The binder covers a strongly basic surface of a DUF559 domain-containing protein from a Planctomycetia bacterium. Arginines and lysines from a helix and several loops surround a small nonpolar patch, formed largely by strands.

The target sequence is: MKYSKLPRPPKSACQLARNLRNNMTESEWKLWGHIRRKQLGVRFKRQVPIGNYIVDFFALEIGLVVEVDGSQHFSEKGEQKDKIRSNFLQDYGIKIARYANLEIFENIDGVVKDLVQIVNNMRTNEKSSPKLGRI

The starting design, a minibinder of 63 residues, is: MEPEDFIDGDNYEWDALDVGDEMLESGKFSNREVNRFLKRVENAEDPEEARRIIYDQAERLLQ

Co-folded model of the target and the binder:
Amino acid sequence: MKYSKLPRPPKSACQLARNLRNNMTESEWKLWGHIRRKQLGVRFKRQVPIGNYIVDFFALEIGLVVEVDGSQHFSEKGEQKDKIRSNFLQDYGIKIARYANLEIFENIDGVVKDLVQIVNNMRTNEKSSPKLGRI
Amino acid sequence: MEPEDFIDGDNYEWDALDVGDEMLESGKFSNREVNRFLKRVENAEDPEEARRIIYDQAERLLQ
């Protein structure tokens, strides 16, 4: 399974992740409060460095990234960077679920229900797919 | 929760960050103590030493 061999973060990414963990946005804290401690049936980590990128929330067990998308990129360069990051994660078999800040604030119950469905679907697929064993 | 619950695959850097978070949330450790722990992991001679440092800290945290 690609998830057990994700690229190791450099020291600078780890330091930034530590800072981001201490300075999460209000919407990130709100979503974290609903997914932490296996509330959805899998363990999420927050502000996780994967190689040079830091993702908001990550369930390693099923390869799911969840991101709170607070802004849209209005330039071609910004949009290209988002695609490169998404392709990088997807090349490792990681799925990405994104929710807008407004969805978190105004419809957290809907976000959580949608996430529960995604998690359950991915757990069913993980049970039917053999994982890489230790060699 | 057991100490080994903080060890997920080969990326021990993630485990160290998670233990650091729990150290602060416990109220038993200061930011300075967390920084010192993370520095010990960073300075570990090899990955097995890093994992041992993390495991030992997780044991201390869970006591």

All structures and binding effects described here come from computational models of the complex, not from measurements. The binder meets the target mainly through its N-terminal loop and its acidic first helix. Each variant is made from the best design so far, the incumbent, and is compared with it; mutations are carried forward only when a variant replaces the incumbent.

The first mutation is W14->A. In helix 1 of the binder, W14 rests against target L6, K45, V48, P49, F58 and L60 and hydrogen bonds to the backbone of P49. The change is predicted to weaken binding. The variant cannot be placed reliably on the target, probably because a methyl group neither covers the nonpolar patch nor offers a polar contact in exchange.

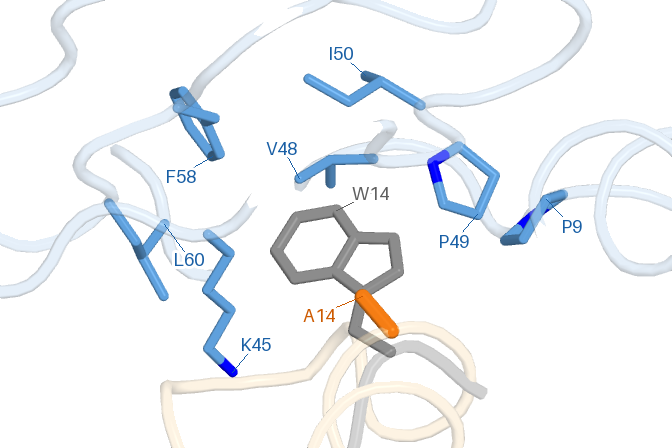
W14->A is shown with the old side chain in gray, the new one in orange, and target residues including V48, P49 and F58 in blue. Here and below, any dashes link polar atoms that lie close in one sampled model; some don't hold up in repeat predictions, and the text doesn't count them.

D18->Y replaces a helix 1 aspartate that forms salt bridges with target R21 and K45. Predicted affinity is much lower, and no dependable binding mode emerges. Tyrosine lacks the charge to pair with these basic residues, and its ring may also be too bulky to fit between them.

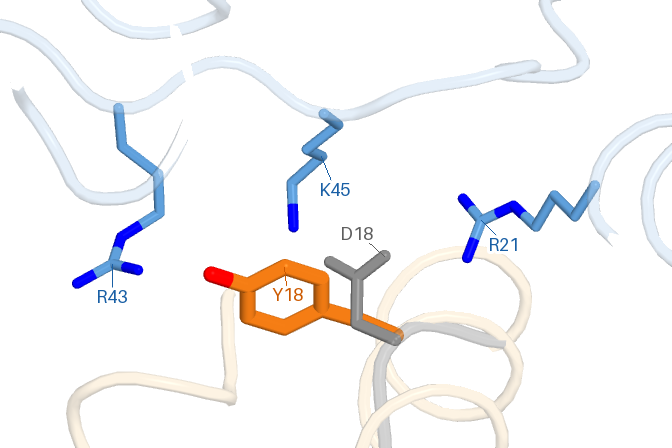
D18->Y is shown near target R21, R43 and K45, with the variant superimposed on the earlier design's pose.

The next variant combines M1->K, at a binder terminus with no persistent target contact, and W14->G, at the tryptophan covering the nonpolar patch. The pair is predicted to be deleterious. The binder's placement is uncertain. Loss of the ring is the likelier cause, given the alanine result, and glycine may loosen the helix, but the two mutations are not separated.

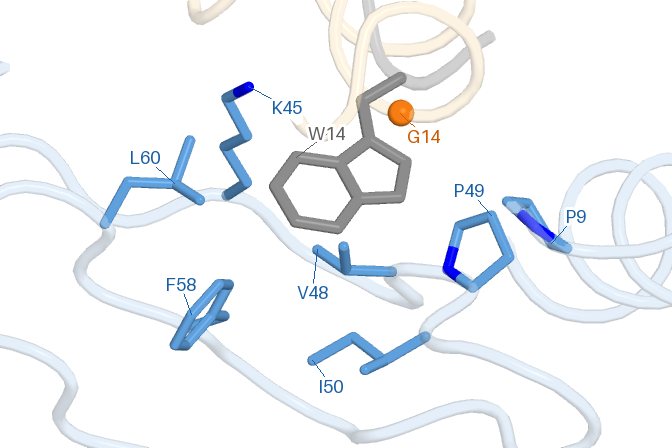
W14->G is shown among target K45, V48, P49, F58 and L60.

L17->R alters a helix 1 leucine that lies against target R18, R21 and P49 and makes a backbone hydrogen bond to R21. Predicted binding is sharply reduced, with no well-defined complex. A positive side chain set between two target arginines would plausibly be repelled by both.

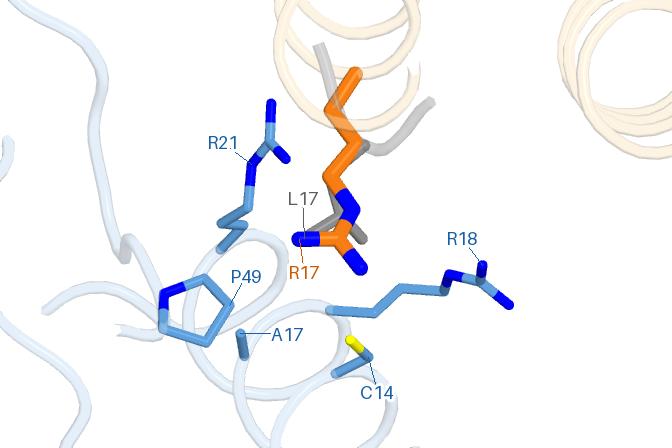
L17->R is shown beside target R18, R21 and P49.

In the binder's loop, D10->P changes a residue whose backbone hydrogen bonds to target R8. This mutation is predicted to be beneficial, and the variant becomes the incumbent. The proline touches target S4 and L60, while binder N11 gains a hydrogen bond to the backbone of target P7 and a contact with P9. Binder R51 also no longer sits near the like charge of target R8. Proline restricts the backbone and may hold the loop in a shape that suits this surface.

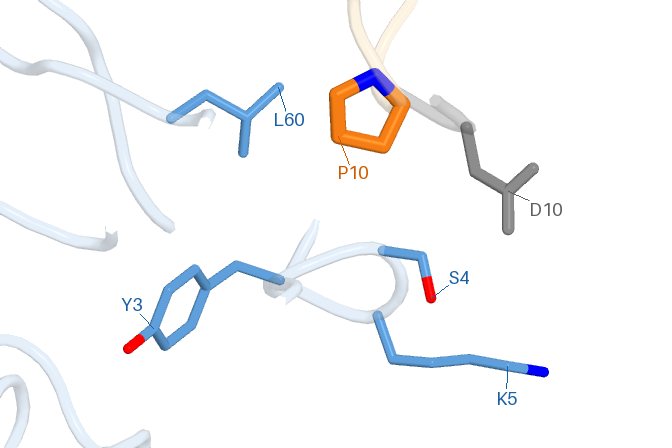
D10->P is shown with target Y3, S4, K5 and L60.

P10->E and L17->E together replace the new proline, which touches target S4 and L60, and the leucine beside target R18, R21 and P49. Predicted affinity is lower. Both glutamates find salt bridges, E10 with target K5 and E17 with target R18 and R21, but binder D18 and D21 lose theirs to R21. The new pairs may partly displace existing ones, and the loop may miss its proline; neither effect is isolated.

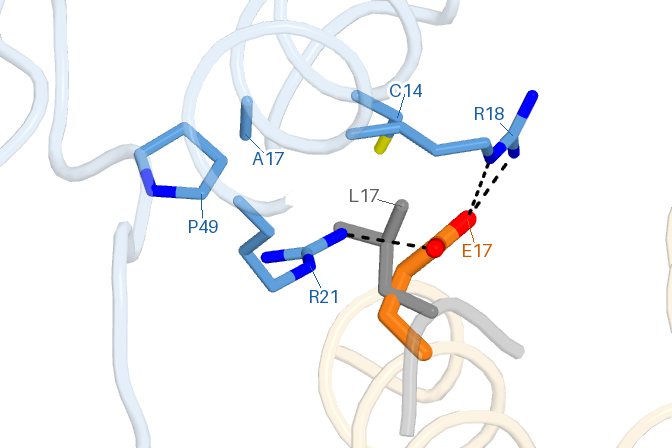
L17->E is shown near target C14, R18, R21 and P49.

Another variant pairs W14->N with R36->E. The tryptophan covers the patch around target V48, P49 and F58, whereas binder R36, in helix 2, has no lasting contact. The combination is predicted to strengthen binding, and both mutations join D10->P in the incumbent. N14 hydrogen bonds to the backbone of target R46 and Q47, while E36 stays off the interface. The binder shifts, bringing its M1 against target R37 and K38 and its D5 against K38, as its P10 leaves target S4 and L60. An amide can make side-chain hydrogen bonds that alanine and glycine cannot, which may explain the contrast, although E36 could also help by making the binder more negative.

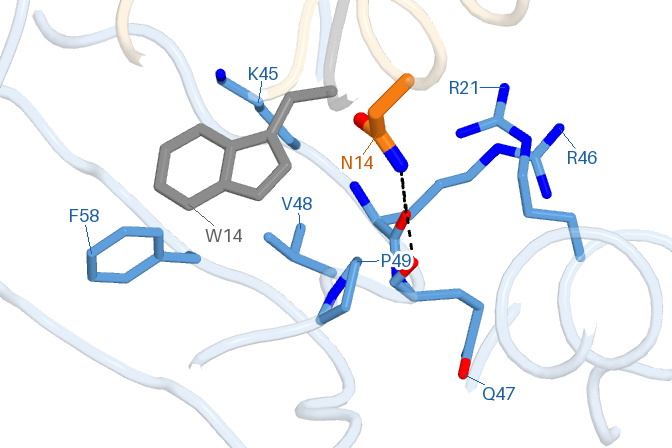
W14->N is shown with target R46, Q47, V48, P49 and F58.

F6->P and P10->L both fall in the binder's loop. The backbone of F6 hydrogen bonds to target R43, and P10 now lies against target P7 and R8, with a backbone hydrogen bond to R8. The variant is predicted to be strongly deleterious and has no settled position on the target. Adding a proline at one site and removing it at another probably reshapes a loop that relies on backbone contacts.

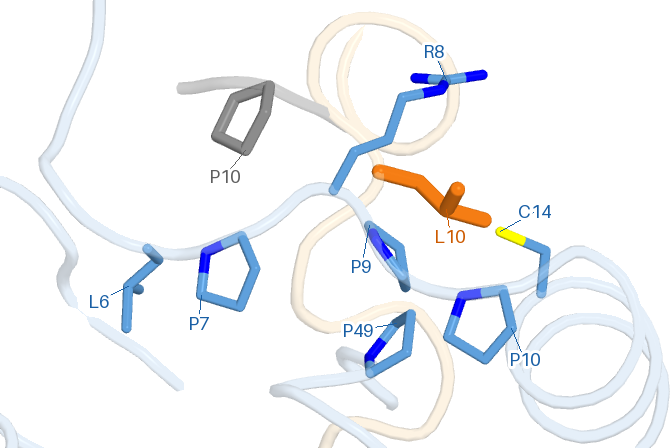
P10->L is shown near target P7, R8 and P9, with the variant overlaid on the earlier design's pose.

I7->L changes a loop residue that only grazes target R43, and the accompanying R51->Q changes a helix 3 residue with no regular target partner. Predicted binding is greatly reduced, and the model gives no trustworthy arrangement of the two chains. The contacts do not explain so large a loss.

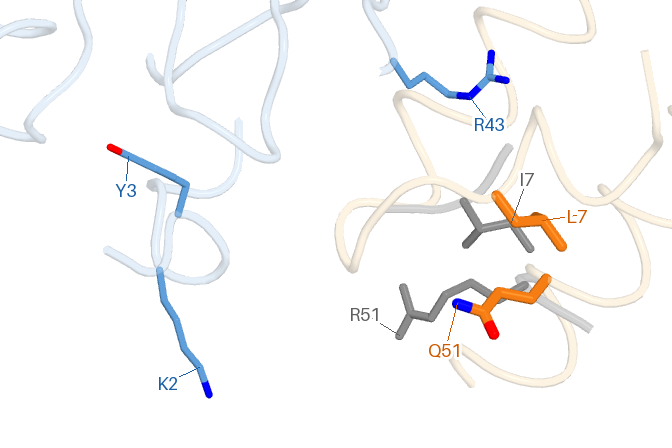
I7->L and R51->Q are shown with target K2, Y3 and R43.

N11->F, at a loop asparagine touching target P9, is next combined with R51->E, which lies off the interface. Together they are predicted to weaken binding. F11 spreads along target L6, P7, R8 and P9, and binder G9 gains a backbone hydrogen bond to target K45. However, binder D8 and P10 lose their backbone hydrogen bonds to target K45 and R8, respectively, suggesting that the loop is disturbed as it accommodates the ring.

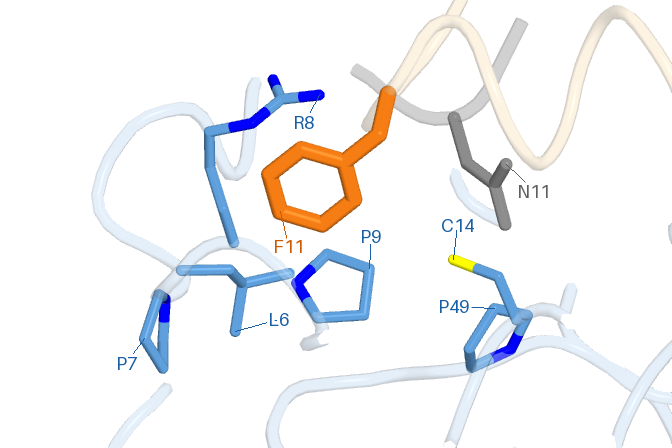
N11->F is shown alongside target L6, P7, R8 and P9.

L17->A and D18->V alter neighbors in helix 1. The leucine leans on target R18 and R21, and the aspartate now pairs with target R21 and R43. Predicted affinity is far lower, and the complex is poorly defined. Removing packing and charge pairing together probably leaves little to hold this turn of the helix against the arginines.

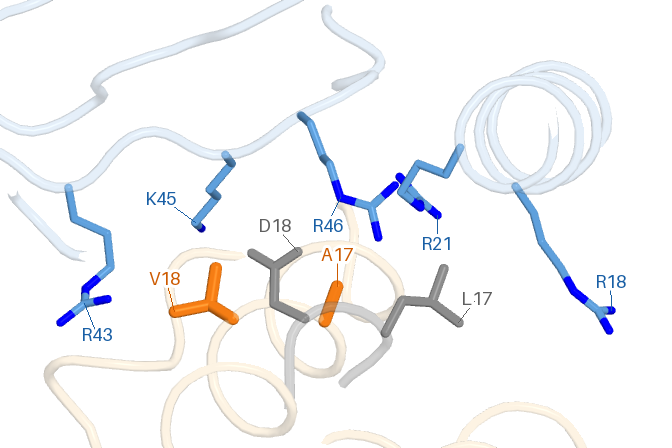
L17->A and D18->V are shown with target R18, R21, R43 and K45.

N11->F is then made alone, again replacing the asparagine that touches target P9. It is predicted to weaken binding greatly. The ring lies along target L6 to P9 as before, and binder D18 gains a salt bridge with target K45. Binder M1 and D5, however, lose contact with target K38, and F6 loses its backbone hydrogen bond to target R43. In this location the ring seems to cost the loop more than it adds. The comparison also suggests that R51->E softened the earlier loss.

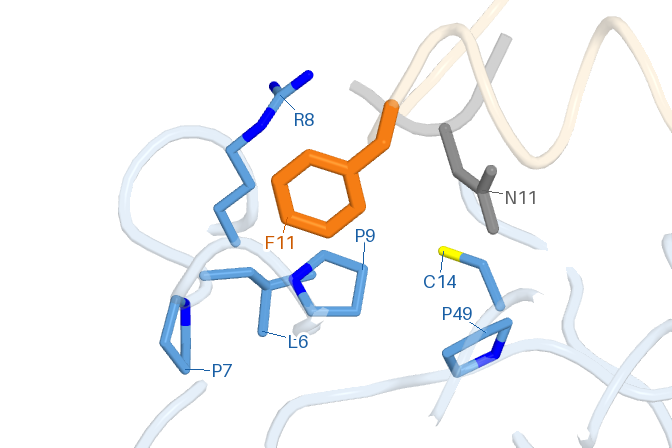
N11->F is shown with target L6, P7, R8, P9 and P49.

D15->G and L17->M replace a helix 1 aspartate paired with target R43 and K45 and the leucine against target R18 and R21. Predicted binding is markedly reduced. M17 keeps the leucine's contacts, but G15 makes no stable ones, and binder D8 also loses its salt bridge to target R43. The missing carboxylate and the flexibility of glycine are plausible causes, though methionine may share the responsibility.

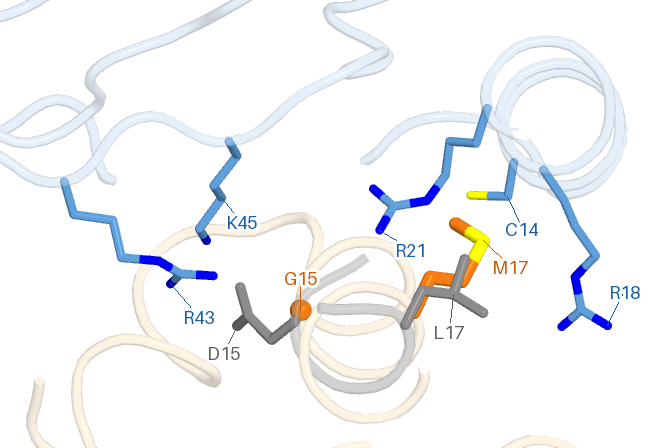
D15->G and L17->M are shown near target R18, R21, R43 and K45.

L17->F puts an aromatic ring in place of the same leucine, which touches target R18 and R21. The mutation is predicted to be highly deleterious. Phenylalanine still contacts both arginines, but the backbone hydrogen bond to R21 disappears. The rigid ring may keep the helix from seating closely, while bringing no charge to compensate.

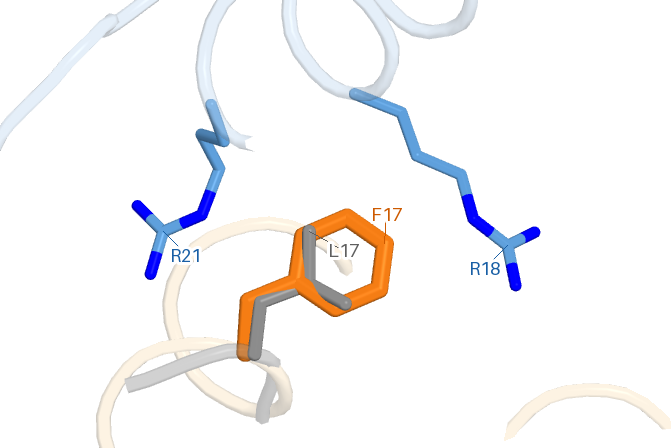
L17->F is shown with target R18 and R21.

I7->A shortens the loop isoleucine that lightly brushes target R43. Predicted affinity drops steeply, and the binder cannot be positioned with confidence. So slight a contact does not account for this. Since the variant containing I7->L behaves similarly, the branched isoleucine may support the shape of the loop itself.

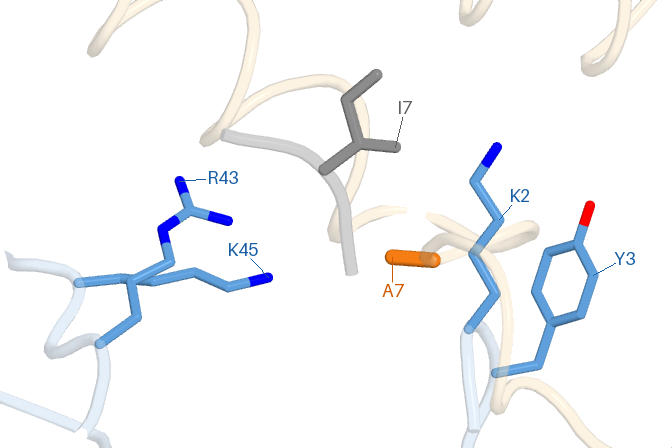
I7->A is shown near target Y3, R43 and K45, with the variant superimposed on the earlier design's pose.

F6->Y adds a hydroxyl to the loop residue whose backbone bonds to target R43, and E48->D shortens a helix 3 residue outside the interface. The pair is predicted to be about neutral, so the incumbent stays. Y6 keeps the backbone bond and adds a hydrogen bond to target R37, while binder E25 loses its salt bridge to that arginine. The gain and the loss may cancel.

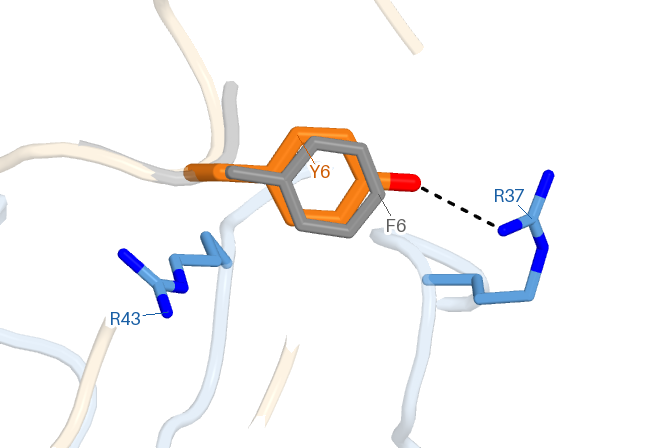
F6->Y is shown beside target R37 and R43.

N11->F and L17->E are now made together, replacing the asparagine at target P9 and the leucine at target R18 and R21. Predicted binding is greatly improved, and the variant becomes the incumbent. F11 now reaches target L6, P9, K45, V48, I50 and F58, covering much of the patch once occupied by binder W14. E17 lies against target R18 and R21 and forms salt bridges with both, and this time binder D18 and D21 keep theirs to R21. Because N11->F alone is predicted to be strongly deleterious, the glutamate appears to change where the ring can settle, perhaps by anchoring helix 1. L17->E is never tested alone, so its independent effect is unknown.

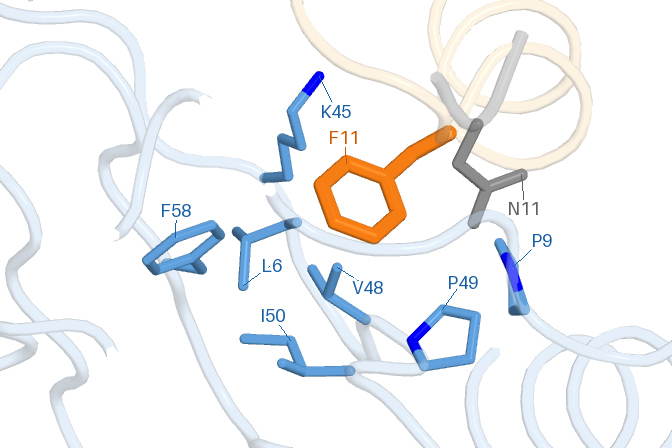
N11->F is shown among target L6, P9, K45, V48, I50 and F58.

This variant is the best overall, with much higher predicted affinity than the starting design and a confidently modelled interface. It carries D10->P, N11->F, W14->N, L17->E and R36->E.

Its sequence is: MEPEDFIDGPFYENDAEDVGDEMLESGKFSNREVNEFLKRVENAEDPEEARRIIYDQAERLLQ

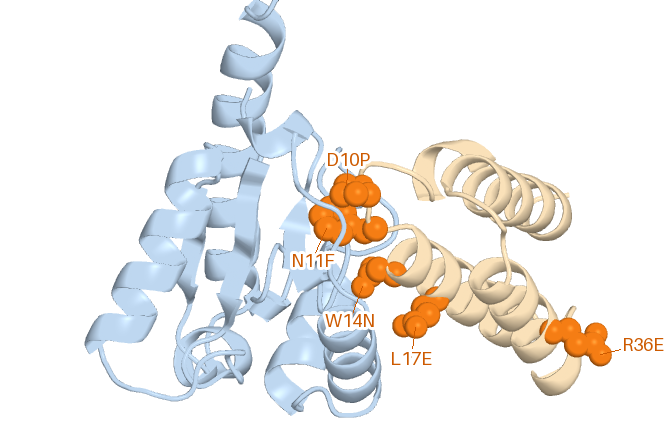
The whole final complex is shown with the target in pale blue, the binder in pale orange, and side chains that differ from the start as orange spheres.

Against this target, the predictions favor an acidic helix face. Binder E13, D15, E17, D18, D21, E22 and E25 pair with target R8, R18, R21, R36, R37, R43, K45 and R46, and binder D5 and D8 extend the pairing along the loop. They also favor an aromatic ring on the patch around target V48 and F58. In the best arrangement, binder F11 supplies that ring in company with E17, while N14 hydrogen bonds to the target backbone. The loop fares best with proline at position 10 and isoleucine at 7, and it accepts phenylalanine or tyrosine at 6.

The predictions disfavor arginine or phenylalanine at binder position 17, alanine or glycine at 14, variants that lose the acid at 15 or 18, and F11 without E17. A side chain that adds contacts can cost others elsewhere, so each is best judged together with the rest of the interface.